Reading swaps in a minibinder against a calycin-like protein

The target is a calycin-like domain-containing protein from Bacteroides heparinolyticus, and the sequence here may be just one domain of it. The site is a patch of strands and loops, which the 63-residue binder meets mainly with its first and third helices.

Target sequence: MIPAAKSIAGSYKGDIKCVVGKSESTFENIAFSLAAPNDATVDITVGTFGNPPMAVPAFTVKGVKVTGTDGAYALPATEFSGTTDAGKKYSGTLQGTFAQEKLIVQIKLQYGAMPMPLICTFTGMKQK

Starting binder: NQAIINAFLYFAQNYEDADDKTAEKIFRYALKVVDQVEDEEEKEMYKKKLNEFVREIEEKRRQ

This is the structural model for those sequences.
């Protein structure tokens, strides 16, 4: 039996839909990388998205729990915070699901001096 | 439309560290994008949030 975290570890490509208030934008071909340093959690690296010079730089959410069995997994909500290489503070909550090689991750992101949080939904397929 | 998201991301990355002249330009740019929103209720909500956040930053700068 392969542990839940190791079952979903890997590279993903997909779309991230971002919402502020009633405004919505979708960014395509975004990379998510899931590393499983142990059997129970993954570290998720969110690839940069957005249009330069307004792009959100890549960041990693560590210690995301993975639960479930038999190819259907859940990522219960994980709170995170950090600082980008450029010194911008960020924080938020990440949660998601995995089934049939598809990863769906919802992130509520407070990034830098944003007046309102960015509500993001990633939908992507595991890469071979 | 990406206009609001782009304006707020630009603001998020650049406003806090800008000198007074540049900060004013960044704020005016964000307000200009907000003024283009057709729905008046939505426009006022964005204006309120932007102004509240600017006020908080400017209070911190005085400390």
């Amino acid at each position: 039996m392969i542990p839940a975290a190791k079952s979903i570890a890997g590279s993903y490509k997909g779309d991230i839909k971002c919402v502020v208030g009633k405004s919505e934008s979708t960014f395509e071909n975004i990379a998510f990388s899931l590393a499983a340093p142990n059997d129970a959690t993954v570290d998720i690296t969110v690839g940069t998205f957005g249009n330069p010079p307004m792009a959100v730089p890549a960041f990693t959410v560590k210690g995301v729990k993975v639960t479930g069995t038999d190819g259907a997994y859940a990522l219960p909500a994980t709170e995170f915070s950090g600082t980008t290489d450029a010194g911008k503070k960020y924080s938020g909550t990440l949660q998601g699901t995995f089934a049939q090689e598809k990863l769906i991750v919802q992130i509520k992101l407070q990034y830098g001096a944003m007046p309102m949080p960015l509500i993001c939904t990633f939908t992507g397929m595991k890469q071979k | 439309n990406q206009a609001i998201i782009n304006a707020f991301l630009y603001f998020a990355q650049n406003y806090e560290d800008a000198d007074d002249k540049t900060a004013e330009k960044i704020f005016r740019y964000a307000l200009k994008v907000v003024d283009q929103v057709e729905d008046e209720e939505e426009k006022e909500m964005y204006k309120k949030k932007l102004n509240e956040f600017v006020r908080e930053i400017e209070e911190k700068r005085r400390q």

All structures and binding effects here come from computation, not measurement. Each trial makes its swaps in the running best binder, initially the starting design, and is judged against it.

Trial 1. Q: Could you say whether L9I with Y46R is favourable for binding? A: No, the pair is predicted to be unfavourable and is dropped. Binder Leu9 lies against target Met54, Val56 and Met114. Binder Tyr46 rests on target Val20 and Met116 and hydrogen-bonds to the backbone of Val20, Lys22 and Ser23. The variant has no reliable pose. Isoleucine branches closer to the helix and arginine replaces a rigid ring with a flexible charge, so either could spoil the fit.

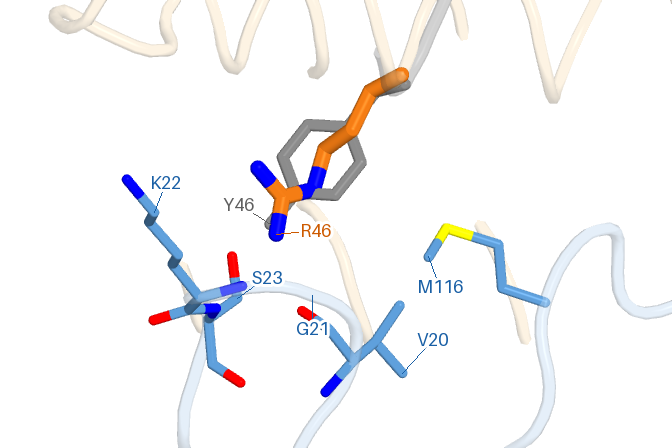
Y46R overlaid on the earlier pose near target Val20, Lys22, Ser23 and Met116, with the old side chain gray, the new one orange and target residues blue. Here and below, any dashes link polar atoms that lie close in one sampled model; the discussion ignores those that don't recur across predictions.

Trial 2. Q: Do N6G, Y10L and F11A improve binding? A: No, the predicted effect is roughly neutral, and the running best stays. Binder Asn6 and Tyr10 touch target Met54, while binder Phe11 covers target Ala113 and Pro115. Each replacement is smaller, but the variant cannot be placed with confidence, so the tie is weak evidence that these contacts are dispensable.

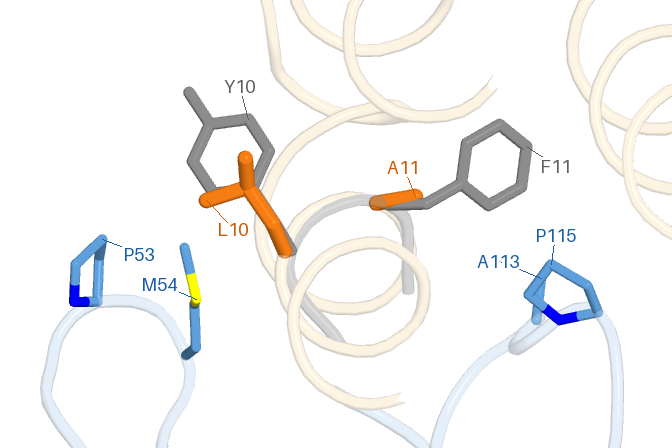
Y10L and F11A beside target Pro53, Met54, Ala113 and Pro115.

Trial 3. Q: Is it true that L9V, F11T and E42L would leave binding unaffected? A: No, binding is expected to drop, and the swaps are discarded. Valine and threonine shorten the binder's reach toward target Met54, Met114 and Pro115, and both suit helices less well. Leucine removes the binder's acid beside target Lys22. With the pose uncertain, none can be singled out.

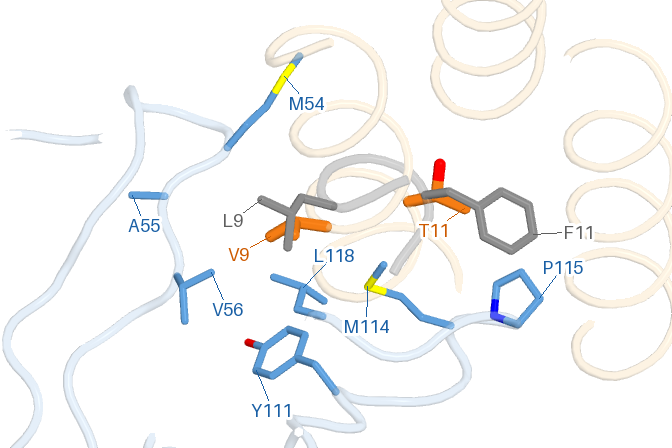
L9V and F11T near target Met54, Val56, Met114 and Pro115.

Trial 4. Q: Would you call Y10F with F11Q a favourable change? A: Yes, it is predicted to be favourable and becomes the running best. Binder Phe10 keeps the contact with target Met54 and adds Pro53. Binder Gln11 gives up target Pro115 but hydrogen-bonds to the backbone of Ala113. Binder Gln13 also gains a hydrogen bond to target Tyr111, while binder Tyr46 loses one to target Ser23. A less polar ring and a new backbone partner may both help, but the credit cannot be divided.

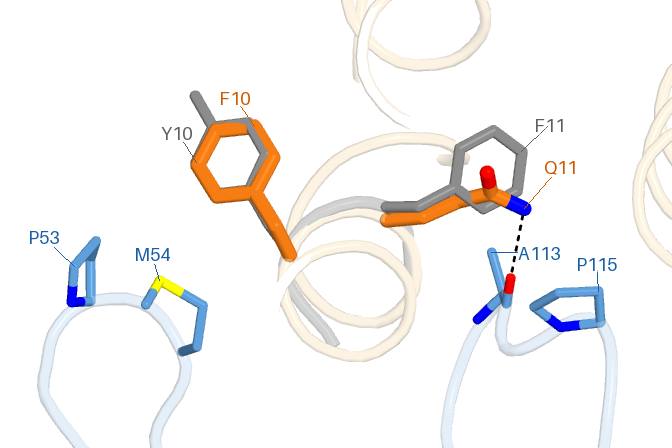
Y10F and F11Q with target Pro53, Met54, Ala113 and Pro115.

Trial 5. Q: Does F10K improve binding? A: No, it makes predicted binding far worse and is dropped. The binder's ring lies on target Pro53 and Met54, and with lysine no dependable pose emerges. These nonpolar neighbours offer a charge no partner, which probably explains why phenylalanine, tyrosine and perhaps leucine serve better here.

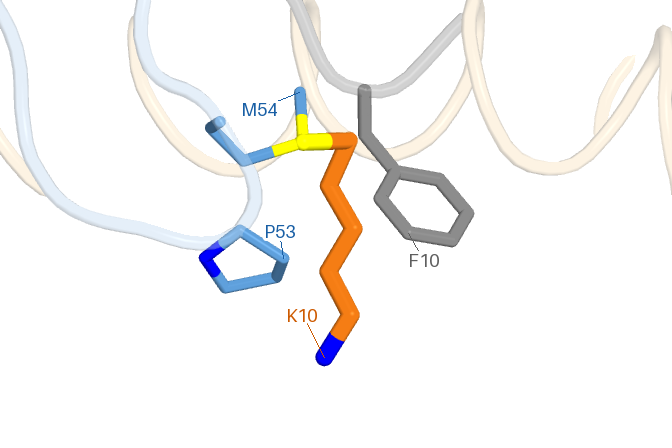
F10K next to target Pro53 and Met54.

Trial 6. Q: Is it true that L9V, M45E and F53K would leave binding unchanged? A: No, computed binding falls sharply, so the running best stands. Binder Leu9 touches target Met54 and Met114, binder Met45 meets target Met116, and binder Phe53 covers the target's Ala113 to Pro115. Shrinking one hydrophobic side chain and charging the others plausibly strips too much nonpolar contact at once, though there is no trustworthy pose to check.

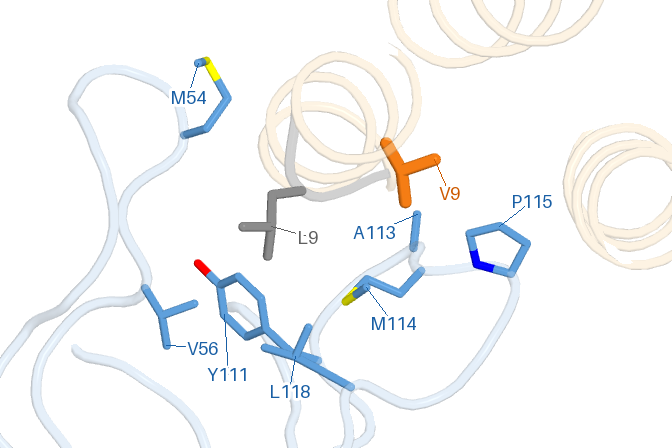
L9V overlaid on the earlier pose, among target Met54, Val56, Tyr111 and Met114.

Trial 7. Q: Could you say whether N1Q, E42W and L50M are favourable together? A: No, they are predicted to be strongly unfavourable and are set aside. The backbone of binder Asn1 hydrogen-bonds to target Ser23, binder Glu42 leans on target Lys22, and binder Leu50 touches target Pro115. Trading an acid for bulky tryptophan is the most drastic change, but the variant's placement is unresolved and the cause remains open.

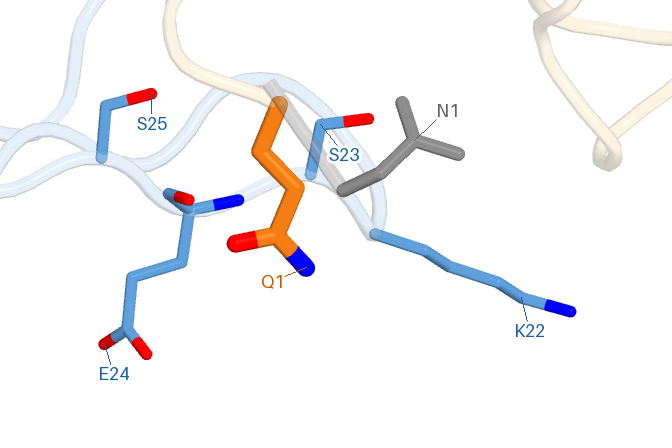
N1Q beside target Lys22, Ser23, Glu24 and Ser25.

Trial 8. Q: Does I5F improve binding? A: Yes, predicted binding improves, and the swap joins the running best. Binder Ile5 lies along the target stretch from Val19 to Ser25. Phe5 instead reaches target Cys18, Phe27, Phe49, Gly50 and Leu118, a largely hydrophobic cluster that appears well suited to an aromatic ring. Binder Gln2 also picks up target Phe27 and a hydrogen bond to Asn51, although the bond from binder Gln13 to target Tyr111 is lost.

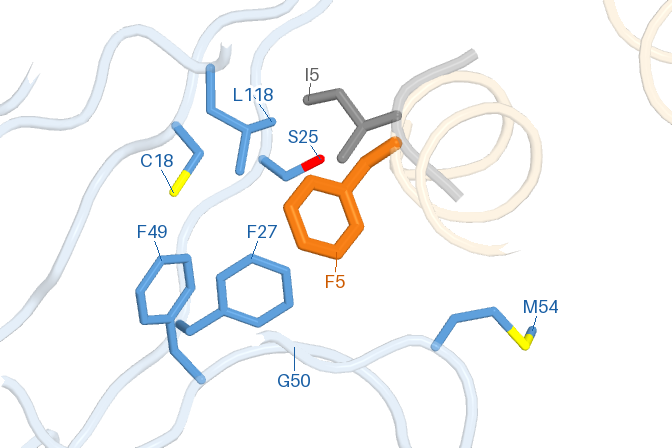
I5F among target Cys18, Phe27, Phe49, Gly50 and Leu118.

Trial 9. Q: Is it true that E42N would leave binding unaffected? A: No, modelled binding drops steeply, and binder Glu42 stays. Its side chain lies against target Lys22, whereas the asparagine variant finds no convincing pose. No salt bridge is modelled here, but general charge attraction may matter, since the leucine and tryptophan variants also lose the acid and fare badly.

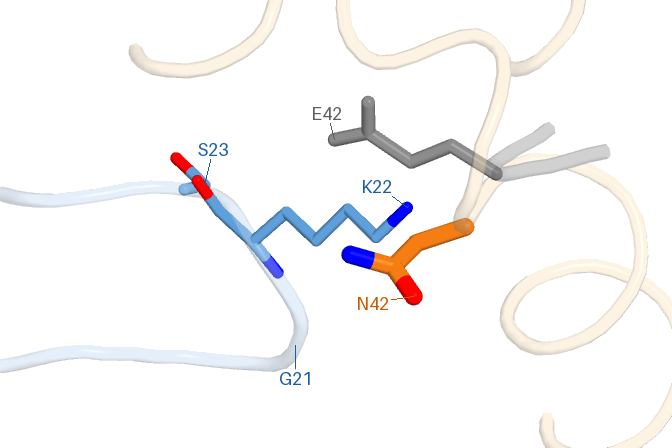
E42N overlaid on the earlier pose, near target Gly21, Lys22 and Ser23.

Trial 10. Q: Would you call F5W, N6M and F8I a favourable set? A: No, the set is predicted to be very unfavourable and is not kept. Tryptophan may be too large for the target cluster around binder Phe5. Methionine cannot reproduce binder Asn6's hydrogen bond to target Asn51, and isoleucine removes binder Phe8's ring from target Val20, Pro115 and Met116. Without a reliable pose, each is only a suspect.

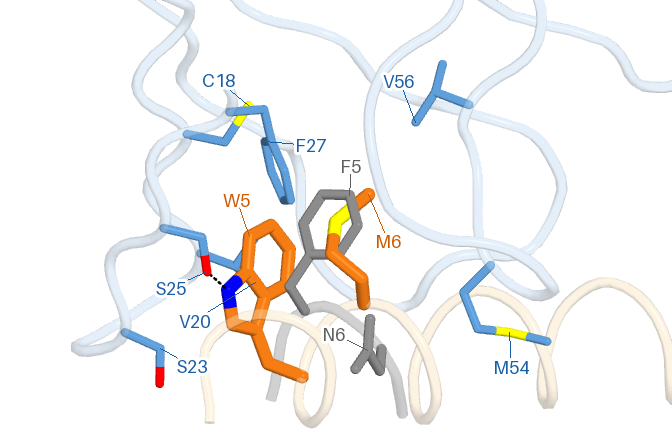
F5W and N6M near target Cys18, Val20, Phe27 and Met54.

Trial 11. Q: Does Q2S improve binding? A: No, it makes computed binding much worse and is dropped. Binder Gln2, in the opening loop, rests on target Ser25 and Phe27 and hydrogen-bonds to Asn51. The serine variant cannot be positioned confidently. Serine is polar too, but probably too short to span these partners.

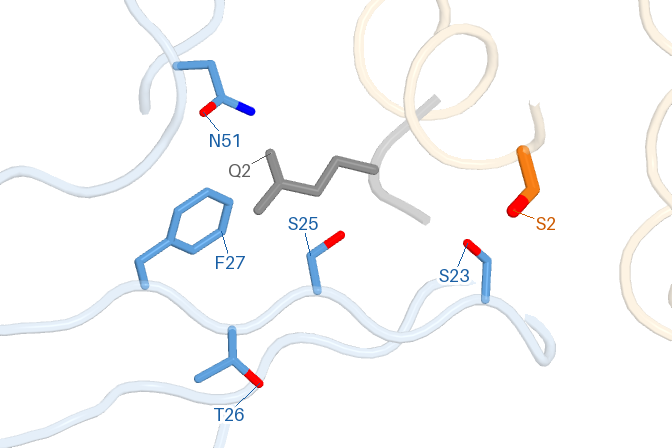
Q2S overlaid on the earlier pose, with target Ser25, Thr26, Phe27 and Asn51.

Trial 12. Q: Is it true that F53K alone would leave binding unchanged? A: No, binding is expected to fall greatly, and the running best is retained. Binder Phe53 covers target Ala113, Met114 and Pro115, and the lysine variant's pose is uncertain. In this design, which has glutamine at binder position 11, the loop may be left with too little aromatic cover.

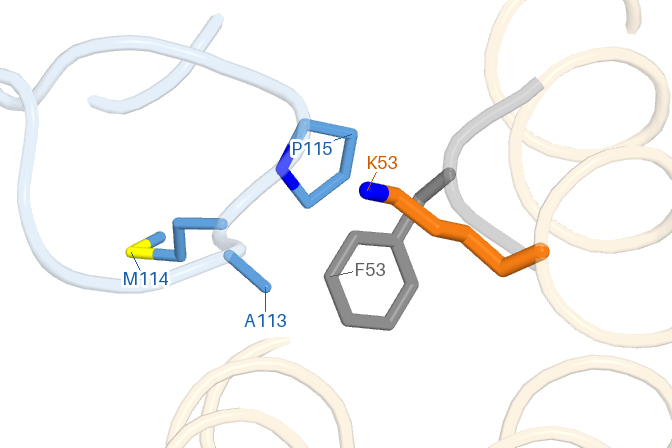
F53K beside target Ala113, Met114 and Pro115.

Trial 13. Q: Could you say whether F10Y, Q11F and F53K are favourable together? A: Yes, they are predicted to be strongly favourable, and all enter the running best. Binder Tyr10 keeps the contact with target Met54. Binder Phe11 covers target Ala113 and Pro115, where Gln11 by now touches only Pro115. Binder Lys53 also meets Ala113 and Pro115, presumably through its carbon chain, but loses Met114. The restored ring at position 11 may supply the cover missing in trial 12. That is an inference, since position 10 changes too, and the contacts do not explain so large a gain.

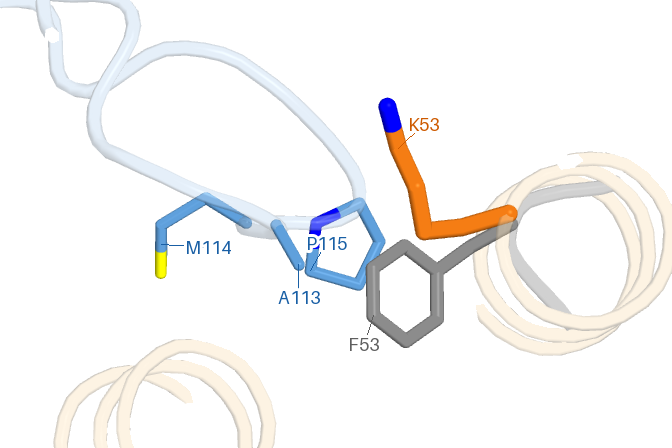
F53K with target Ala113, Met114 and Pro115.

Trial 14. Q: Do N1D, Q13N and M45E improve binding? A: No, they are roughly neutral in the prediction and are not adopted. Binder position 1 only grazes the target either way. Binder Asn13 preserves Gln13's hydrogen bonds to the backbone of target Pro53 and Ala55, and trades a bond to Lys88 for one to Tyr111. Binder Glu45 largely gives up methionine's contacts with target Gly21 and Met116. Keeping an amide at position 13 may be enough, though gains and losses could be cancelling.

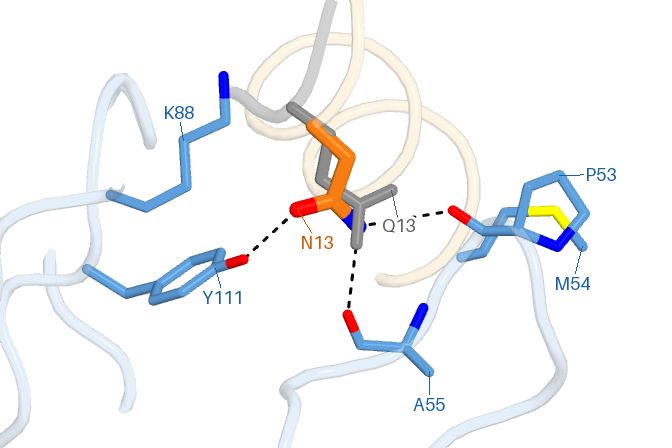
Q13N among target Pro53, Met54, Ala55, Lys88 and Tyr111.

Trial 15. Q: Is it true that I57V would leave binding unaffected? A: Yes, predicted binding is essentially unaffected, and the running best stays. Either binder side chain merely brushes target Ala113, so losing a methyl group probably costs little. A new salt bridge from binder Glu16 to target Lys88 brings no evident benefit.

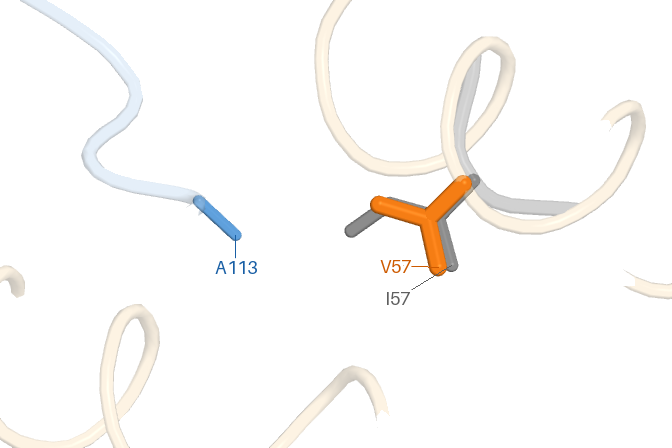
I57V near target Ala113.

Trial 16. Q: Would you call L50F a favourable change? A: It is computed to be neutral, neither helpful nor harmful, and is not carried forward. Binder Leu50 scarcely reaches target Pro115 in this design, while phenylalanine settles against it. However, binder Ile4 loses target Val20, and binder Phe8 exchanges target Met114 for Met116. The larger ring seems to redistribute contact without improving the fit.

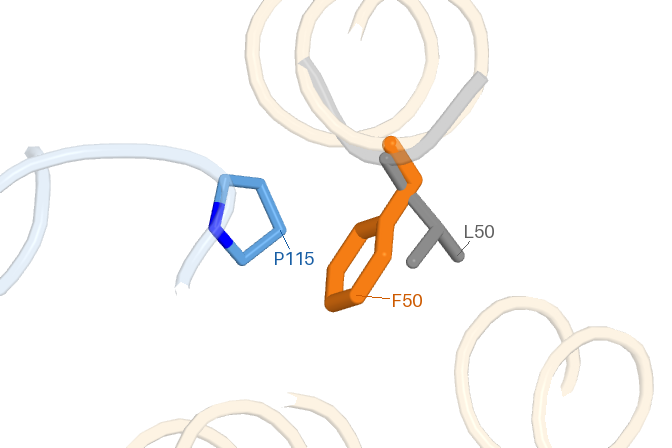
L50F beside target Pro115.

Trial 17. Q: Do E16K, Y46R and K49A improve binding? A: No, they make predicted binding far worse and are discarded. The swaps reverse the binder's charge beside target Ala113, replace the tyrosine bonded to the backbone of target Val20, Lys22 and Ser23, and cut back a side chain lying on target Pro115 and Met116. No reliable pose results. Y46R also features in the loss in trial 1, which casts suspicion on it without isolating it.

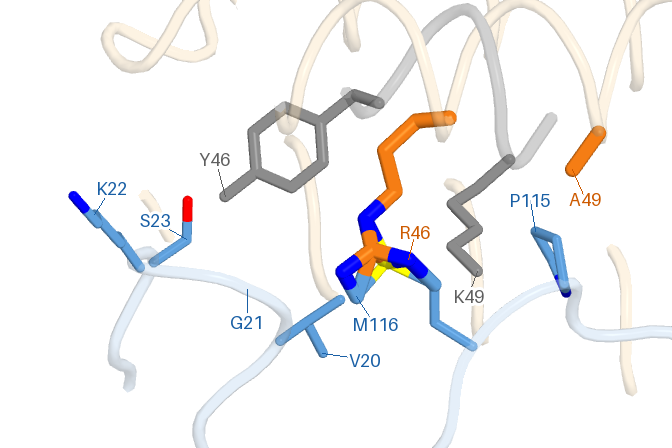
Y46R and K49A near target Val20, Lys22, Ser23, Pro115 and Met116.

Trial 18. Q: Is it true that N1A, E16D and E42L would leave binding unchanged? A: No, binding is expected to drop, so none is kept. Binder position 1 stays marginal, and binder Asp16 trades contact with target Ala113 for a salt bridge to Lys88. Binder Leu42 still touches target Lys22, but binder Tyr46 loses its hydrogen bond to that residue's backbone, and binder Lys49 loses target Met116. As in trial 9, losing the acid may matter, although the other swaps could contribute.

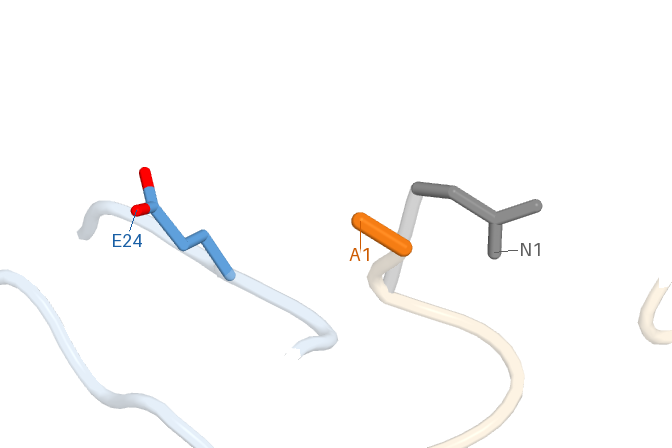
N1A near target Glu24.

The best design overall comes from trial 13, with a confidently modelled interface and far better predicted binding than the start. Positions 10 and 11 have returned to their original residues, so its only net swaps are I5F and F53K.

Final binder: NQAIFNAFLYFAQNYEDADDKTAEKIFRYALKVVDQVEDEEEKEMYKKKLNEKVREIEEKRRQ

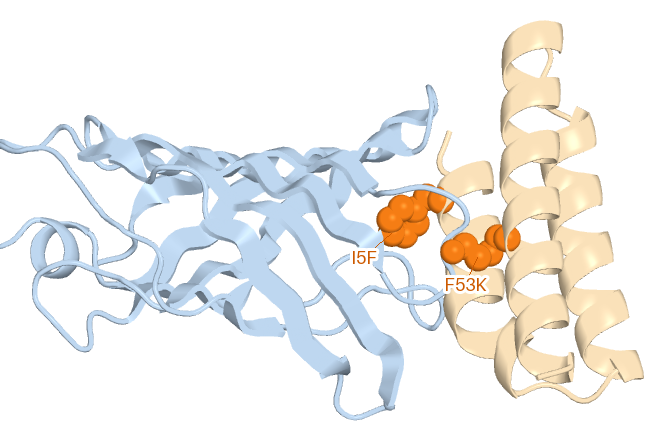
The whole final complex, with the target pale blue, the binder pale orange and side chains that differ from the start as orange spheres.

The predictions favour a hydrophobic face on the binder's first helix. Phe5 reaches target Phe27, Phe49 and Leu118, while binder Phe8, Leu9 and Ala12 meet the surface around target Met114. Binder position 10 prefers a ring against target Met54. On the target's Ala113 to Pro115 loop, binder Lys53 is favoured only in the company of binder Tyr10 and Phe11.

Around this core, the predictions favour polar side chains with enough reach: binder Gln2 toward target Asn51, an amide at binder position 13 for the backbone of target Pro53 and Ala55, binder Tyr46 for the target backbone around Lys22, and binder Glu42 beside that lysine. Binder positions 1, 50 and 57 appear more forgiving.

The clearest things to avoid are lysine at binder position 10, serine at 2, asparagine at 42, and lysine at 53 alongside Phe10 and Gln11. Valine or isoleucine at 9, tryptophan at 5 and arginine at 46 also look risky, though they appear only in combination with other swaps.